# Mutating a minibinder against Psb28

The target was the photosystem II reaction center protein Psb28.

Target sequence: MKAVIQFIKGIEETTIPIINITRSTDGSTGTATFTFEDASIFYTIVSPESEITGMFLIDKEGTLSTRDINAKFIQGKPKTLQAIYIMKNAEAWDRFMRFMERYSDENDLTFIRA

Starting minibinder: NALSSALAAIKKFKLSDLATDDKSIFKAILKLWDALGLDDENGKPKVTESEFEEILKAGLEKLAGHKKARAVLRIRFSLFYIFLRENQ

Here is the predicted structure of the unmutated complex.
Amino acid sequence: MKAVIQFIKGIEETTIPIINITRSTDGSTGTATFTFEDASIFYTIVSPESEITGMFLIDKEGTLSTRDINAKFIQGKPKTLQAIYIMKNAEAWDRFMRFMERYSDENDLTFIRA
Amino acid sequence: NALSSALAAIKKFKLSDLATDDKSIFKAILKLWDALGLDDENGKPKVTESEFEEILKAGLEKLAGHKKARAVLRIRFSLFYIFLRENQ
């Protein structure tokens, strides 16, 4: 199953984000910051009842999600959508990294683990 | 004030500017959005959350029956709400 990012369920986000991943020194926690410049969802016609409340990372193992999102506007135009995904333990880190490997492979991205 | 200006812009919006094709709908709604003037030149919101909720209700009501136009506007409102909460 394809690894995808969605802000609206069922609508694939096609803009490739800048992803900054950090891990605590002891490996017990981690943080991934996804930054979408001119996200494709800004220009997609969706259901009139759809709202953006978070980000979903979806692959064959299921869905990871976060509600920690923020947006920047410049002169009335949305420009940046940012999401922060927290990994609370090593198991969450390993699960997230499997998503990242699949997503990177499917989008021909080079990924270096910390 | 920013609230009354935004409500006036909604009131002045011409539903006749809405065509049937996606490009024209986006153009018309983005023009409306720009006229709302909800943020300043420094990227700070000009309205409170309660004022924004009033503008949102008025805008969606104006576009009642115009599904695609409502969808474009609702995505903009969603994004602005996220922005607003982080900048209040």

All structures and outcomes described here are computed predictions, untested by experiment.

The first trial paired Phe80Tyr with Glu86Asn in the binder's fourth helix and was predicted to benefit binding. Tyr80 kept the old ring's contact with target Phe73, while the shorter, uncharged Asn86 added a hydrogen bond to target Asn70. That bond may have helped, but neither mutation was tested alone. This variant became the parent sequence.

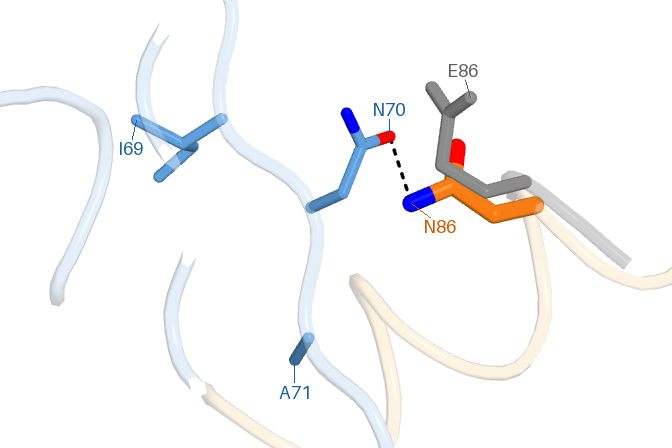
Glu86Asn beside target Ile69, Asn70 and Ala71, with the old side chain gray, the new one orange and target residues blue. Dashes in these pictures mark polar contacts in a single prediction; some don't hold up in repeat predictions, and the text doesn't count them.

With Leu79Phe, in the same helix, predicted binding dropped sharply. Leu79 had nestled among target Phe42, Ile52, Phe73, Pro78 and Leu81. The variant could not be placed reliably, perhaps because a rigid ring was too bulky for this hydrophobic pocket. Leucine stayed.

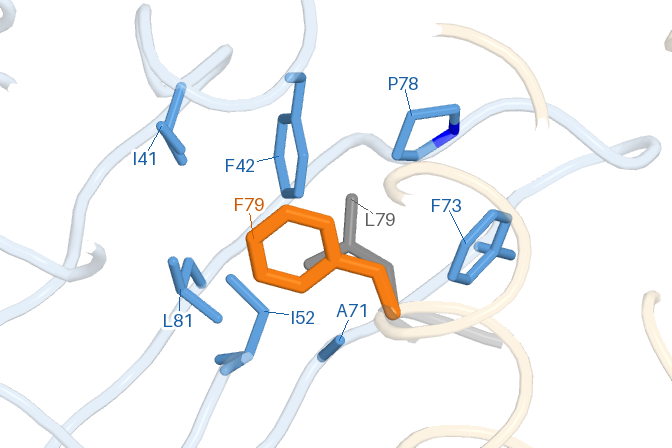
Leu79Phe among target Phe42, Ile52, Phe73, Pro78 and Leu81.

The Asp39Phe variant was expected to bind far more tightly than the parent sequence. In a binder loop, Asp39 had hydrogen-bonded to the backbone of target Gly76. Phenylalanine gave up that bond but lay against both Gly76 and Phe73, suggesting that nonpolar packing was worth more here. Binder Arg70 also gained a salt bridge to target Glu49. The mutation was carried forward.

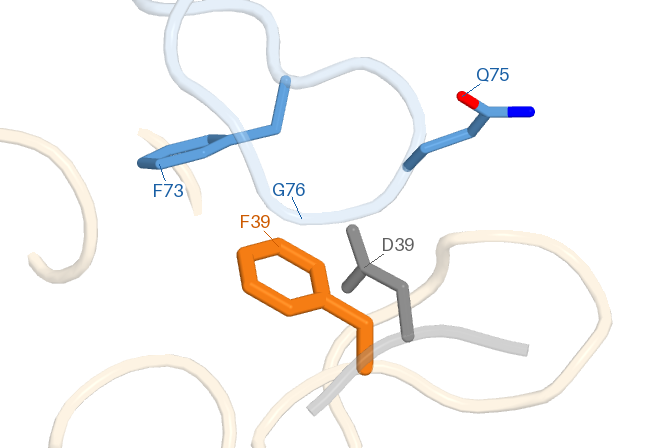
Asp39Phe beside target Phe73, Gln75 and Gly76.

Together, Ser78Leu and Phe83Ile in the fourth helix were predicted to be highly detrimental. Ser78 had hydrogen-bonded to the backbone of target Ile52, which a leucine side chain cannot do, and Phe83 had touched target Phe73. The binder adopted a different pose, with Leu78 against target Phe42, Ala71 and Pro78, and Ile83 against target Val46 and Pro48. Either mutation could have been responsible, and both were discarded.

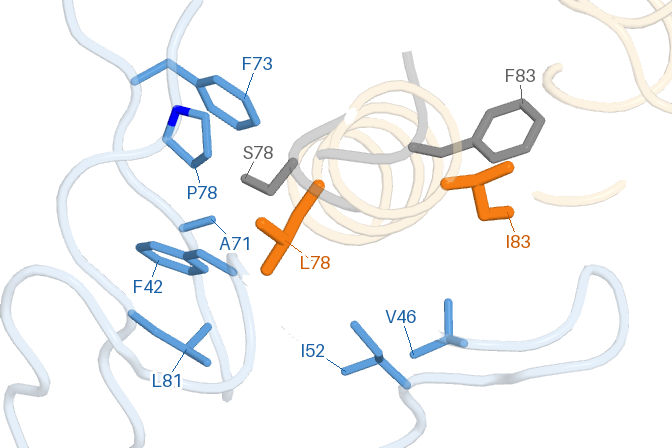
Ser78Leu and Phe83Ile near target Phe42, Val46, Ile52 and Phe73, with the old binder overlaid on the new pose.

Given Lys68Tyr, also in the fourth helix, modelled binding fell. Both side chains rested on target Ile45, so the ring removed a charge without finding a new partner, while binder Ile25 lost contact with Ile45. These small shifts did not clearly explain the decline. Lysine was retained.

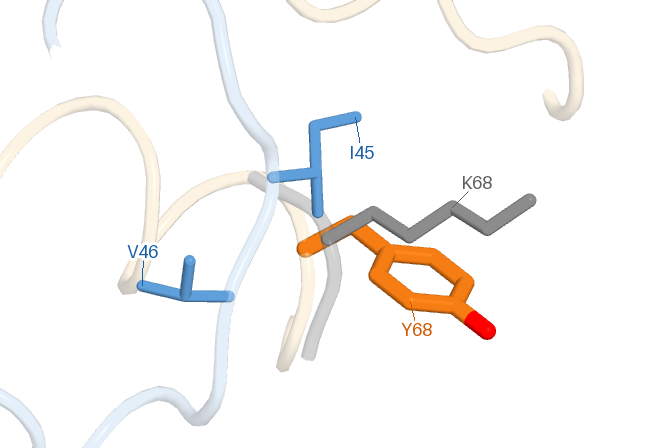
Lys68Tyr beside target Ile45 and Val46.

The variant with Phe26Arg and Tyr80Phe was expected to bind far less tightly than the parent sequence. Phe26, in the second helix, had covered target Tyr43 and Ile45, which the charged arginine only grazed. Phe80 met target Phe73 more fully than tyrosine had. Lost hydrophobic packing at position 26 seemed the likelier cause, though it was not isolated. Neither mutation was kept.

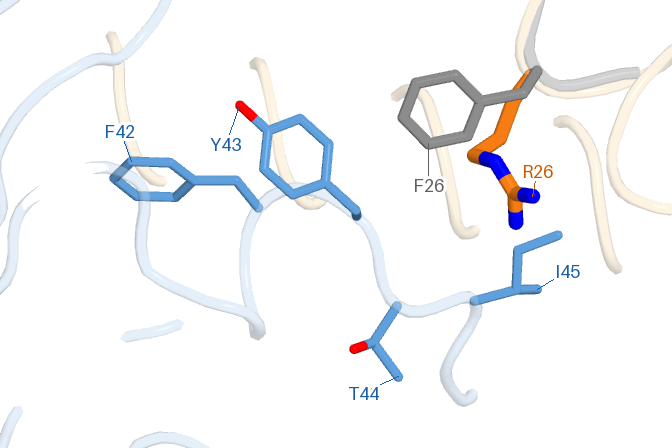
Phe26Arg beside target Phe42, Tyr43, Thr44 and Ile45.

Applied together, Leu30Asp and Ile82Leu were predicted to be beneficial. Position 30, in the second helix, made no lasting target contact with either side chain. In the fourth helix, Leu82 kept target Ile69, Asn70 and Ala71 but let go of Ile52. Elsewhere, binder Lys67, Arg70 and Arg74 gained contacts with target Pro48, while binder Arg76 and Asn86 lost hydrogen bonds. The source of the gain was unclear, but both mutations entered the parent sequence.

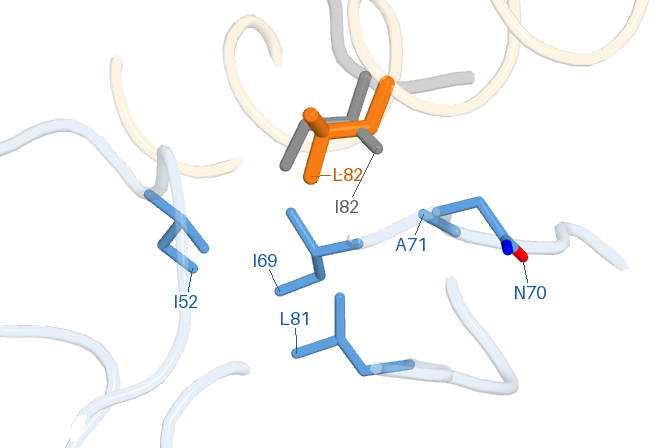
Ile82Leu among target Ile52, Ile69, Asn70 and Ala71.

With Leu79Val, computed binding stayed about level. The smaller valine reached only Phe42 and Phe73 in the target's pocket, which apparently tolerated being underfilled better than being crowded. The parent sequence kept leucine.

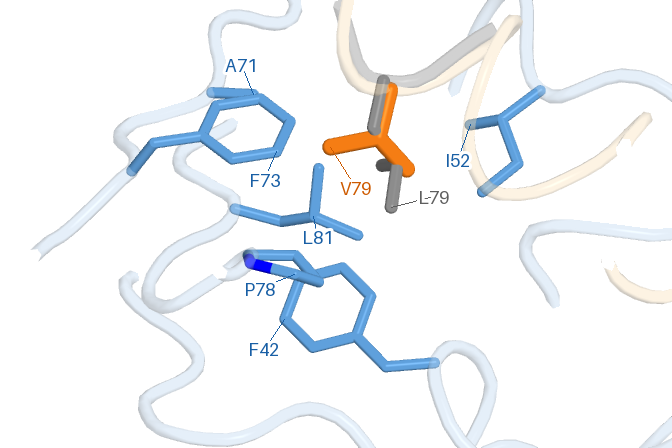
Leu79Val among target Phe42, Ile52, Phe73 and Leu81.

The variant combining Ile75Phe and Asn86Thr was expected to bind much more weakly. In the fourth helix, Ile75 had touched target Ile8, Val46, Ser50 and Ile52; the ring traded Ile8 and Ser50 for Ile41. Thr86 still met target Asn70. Binder Trp33 lost target Phe73, and binder Lys67 and Arg70 lost target Pro48, so the added bulk may have disturbed the wider fit. The pair was rejected.

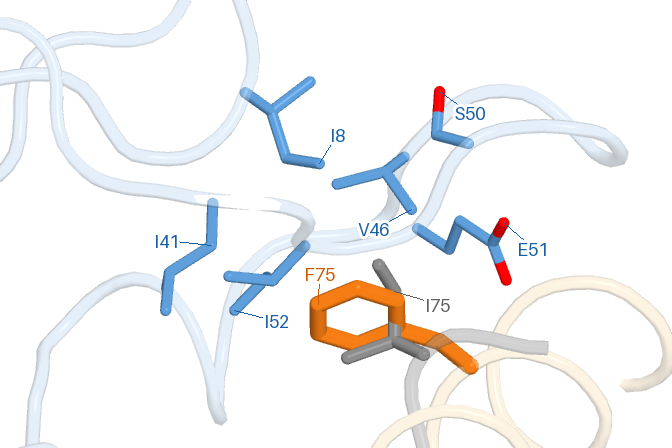
Ile75Phe among target Ile8, Ile41, Val46 and Ile52.

Lys31Glu with Leu82Ile was predicted to be neutral. Neither charge at position 31, in the second helix, consistently reached the target. Ile82 recovered target Ile52, and binder Asn86 regained its hydrogen bond, without a net benefit. Position 82 seemed to accept either isomer, and the parent sequence stood.

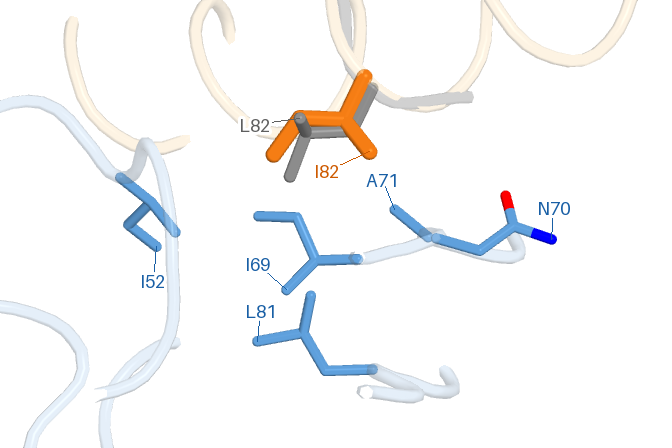
Leu82Ile among target Ile52, Ile69, Asn70 and Ala71.

Given Ala71Tyr in the binder's fourth helix, predicted binding dropped. Alanine had touched only target Pro48, whereas tyrosine spread from Ile45 to Pro48. However, binder Lys67 and Arg70 lost Pro48, and binder Arg74 lost its packing against target Glu51. The ring probably gained contacts at its neighbors' expense, and it was not kept.

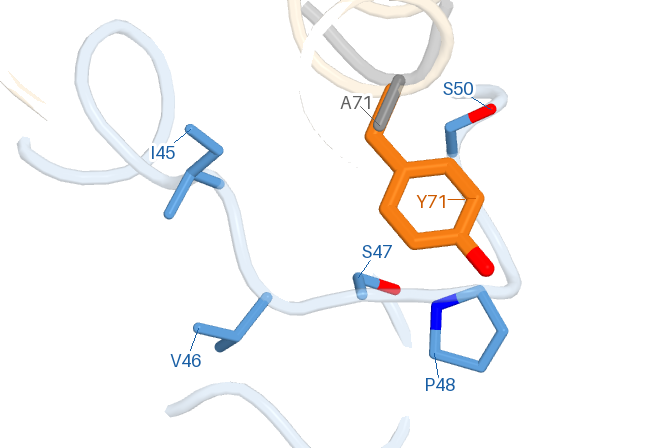
Binder Ala71Tyr beside target Ile45, Val46, Ser47 and Pro48.

The Trp33Ser and Asn86His variant was expected to bind far less tightly. Trp33, in the second helix, had leaned on target Phe73 and hydrogen-bonded to the backbone of target Gly76; the small serine did neither. His86 added a hydrogen bond to target Asn70, so losing tryptophan was the more plausible cause. Both mutations were dropped.

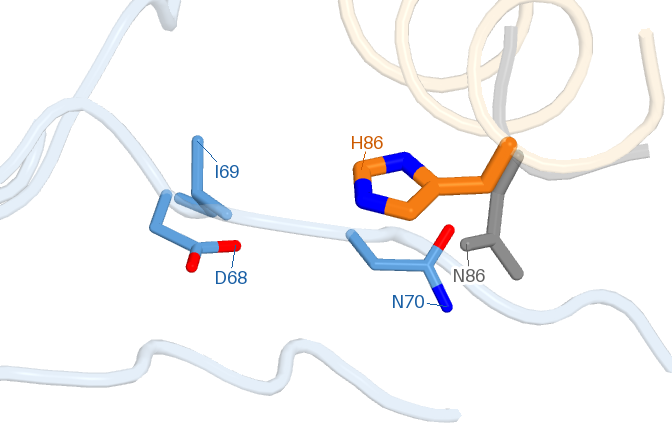
Asn86His beside target Asp68, Ile69 and Asn70.

Phe83Glu was predicted to be neutral for binding. Glutamate replaced the ring's packing against target Phe73 with a hydrogen bond to that residue's backbone and a contact with target Lys72. The new interactions may have offset the loss. Phenylalanine remained.

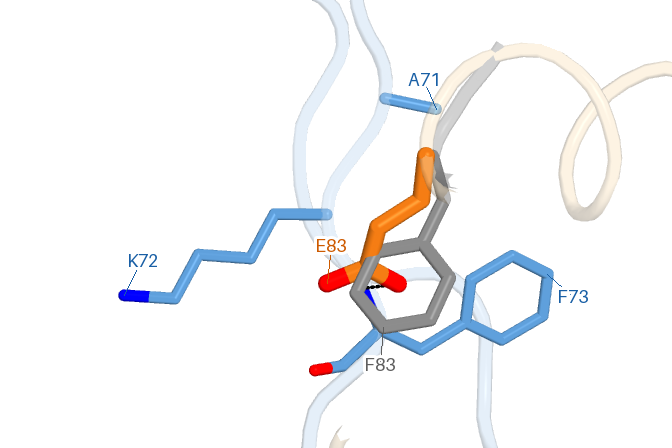
Phe83Glu beside target Ala71, Lys72 and Phe73.

With Asn86Asp, modelled binding held roughly steady. The two similarly sized side chains both lay against target Asn70, and the added charge appeared to matter little. The mutation was not adopted.

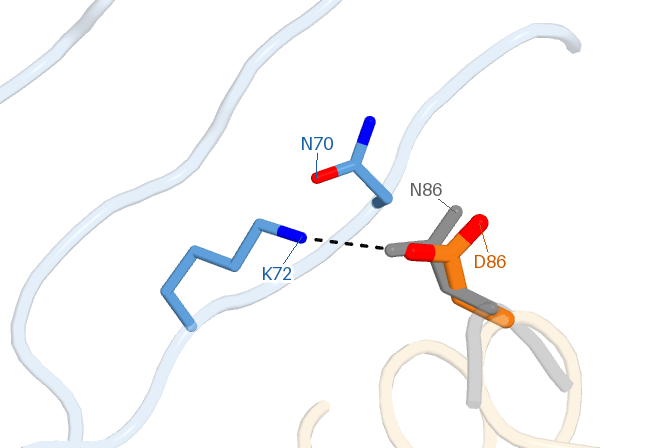
Asn86Asp beside target Asn70 and Lys72.

The Lys68Arg variant was expected to bind about as well as the parent sequence. Arginine preserved the contact with target Ile45. Set beside the tyrosine result, this suggested that a long, flexible, positive side chain suited the position. Lysine stayed.

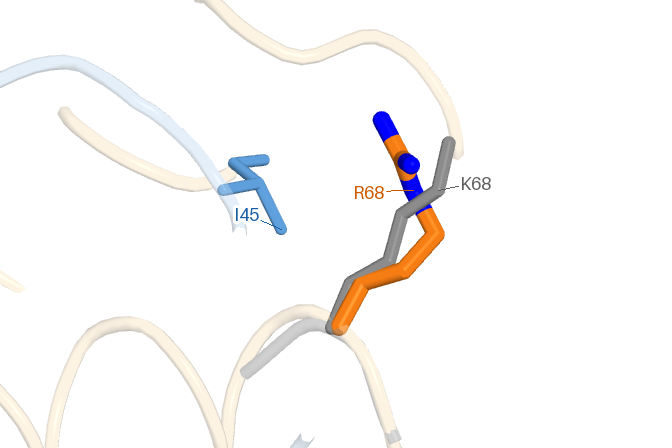
Lys68Arg beside target Ile45.

Combining Lys68Tyr and Leu79Phe was predicted to be strongly detrimental. Tyr68 remained on target Ile45, while Phe79 sat in the pocket, gaining target Ile41 and losing Pro78. Binder Lys67 and Arg70 came away from target Pro48, consistent with crowding. Each mutation had also fared poorly alone in an earlier parent sequence, and neither was kept.

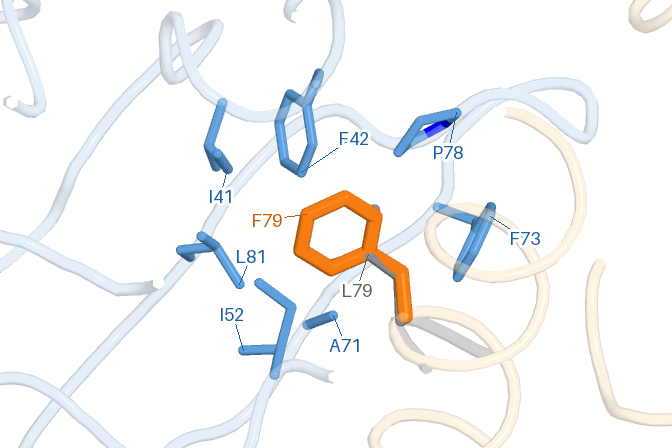
Leu79Phe among target Ile41, Phe42, Ile52, Phe73 and Pro78.

Given Val72Ile and Ile75Leu in the fourth helix, computed binding stayed about level. Position 72 still touched target Ile45. Leu75 kept target Ile52 and exchanged Ile8, Val46 and Ser50 for Ile41. These modest aliphatic swaps seemed tolerated but were not carried forward.

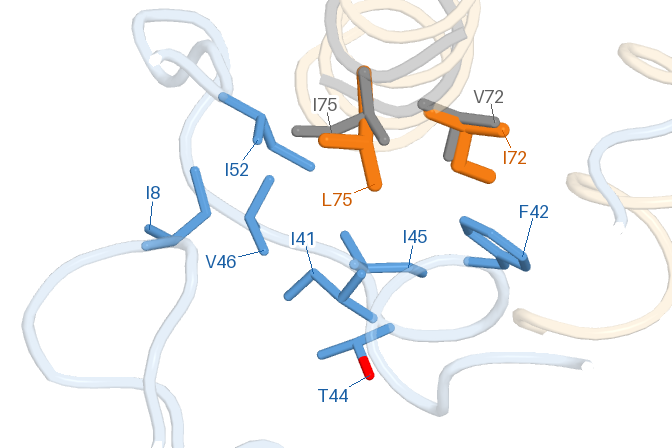
Val72Ile and Ile75Leu among target Ile8, Ile41, Ile45, Val46 and Ile52.

The best design came from the seventh trial and carried Leu30Asp, Asp39Phe, Phe80Tyr, Ile82Leu and Glu86Asn. It had a confidently modelled interface and was predicted to bind far better than the start.

Final sequence: NALSSALAAIKKFKLSDLATDDKSIFKAIDKLWDALGLFDENGKPKVTESEFEEILKAGLEKLAGHKKARAVLRIRFSLYYLFLRNNQ

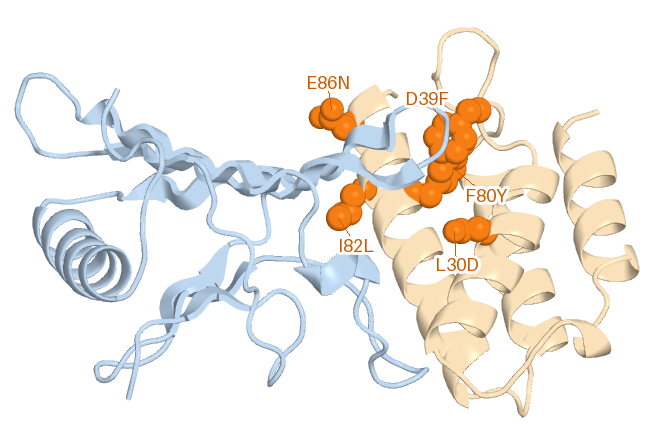
The final complex, with the target pale blue, the binder pale orange and side chains that differ from the start as orange spheres.

Overall, the predictions favored moderately sized aliphatic side chains along the binder's fourth helix: leucine or valine at 79 for the pocket around target Phe42 and Phe73, and isoleucine or leucine at 75 and 82. Around these, they favored a small alanine at 71, lysine or arginine at 68, and keeping Ser78 with its hydrogen bond to the target backbone. Binder position 83 accepted phenylalanine or glutamate, and 86 asparagine or aspartate.

Outside that helix, the predictions favored aromatic residues, with binder Phe26 on target Tyr43 and Ile45, and binder Trp33 and Phe39 at target Phe73 and Gly76. Of these, only Phe39 was tested alone. They argued against rings at binder positions 68, 71 and 79 and, on the less direct evidence of paired mutations, against a ring at 75 or giving up Phe26, Trp33 or Ser78.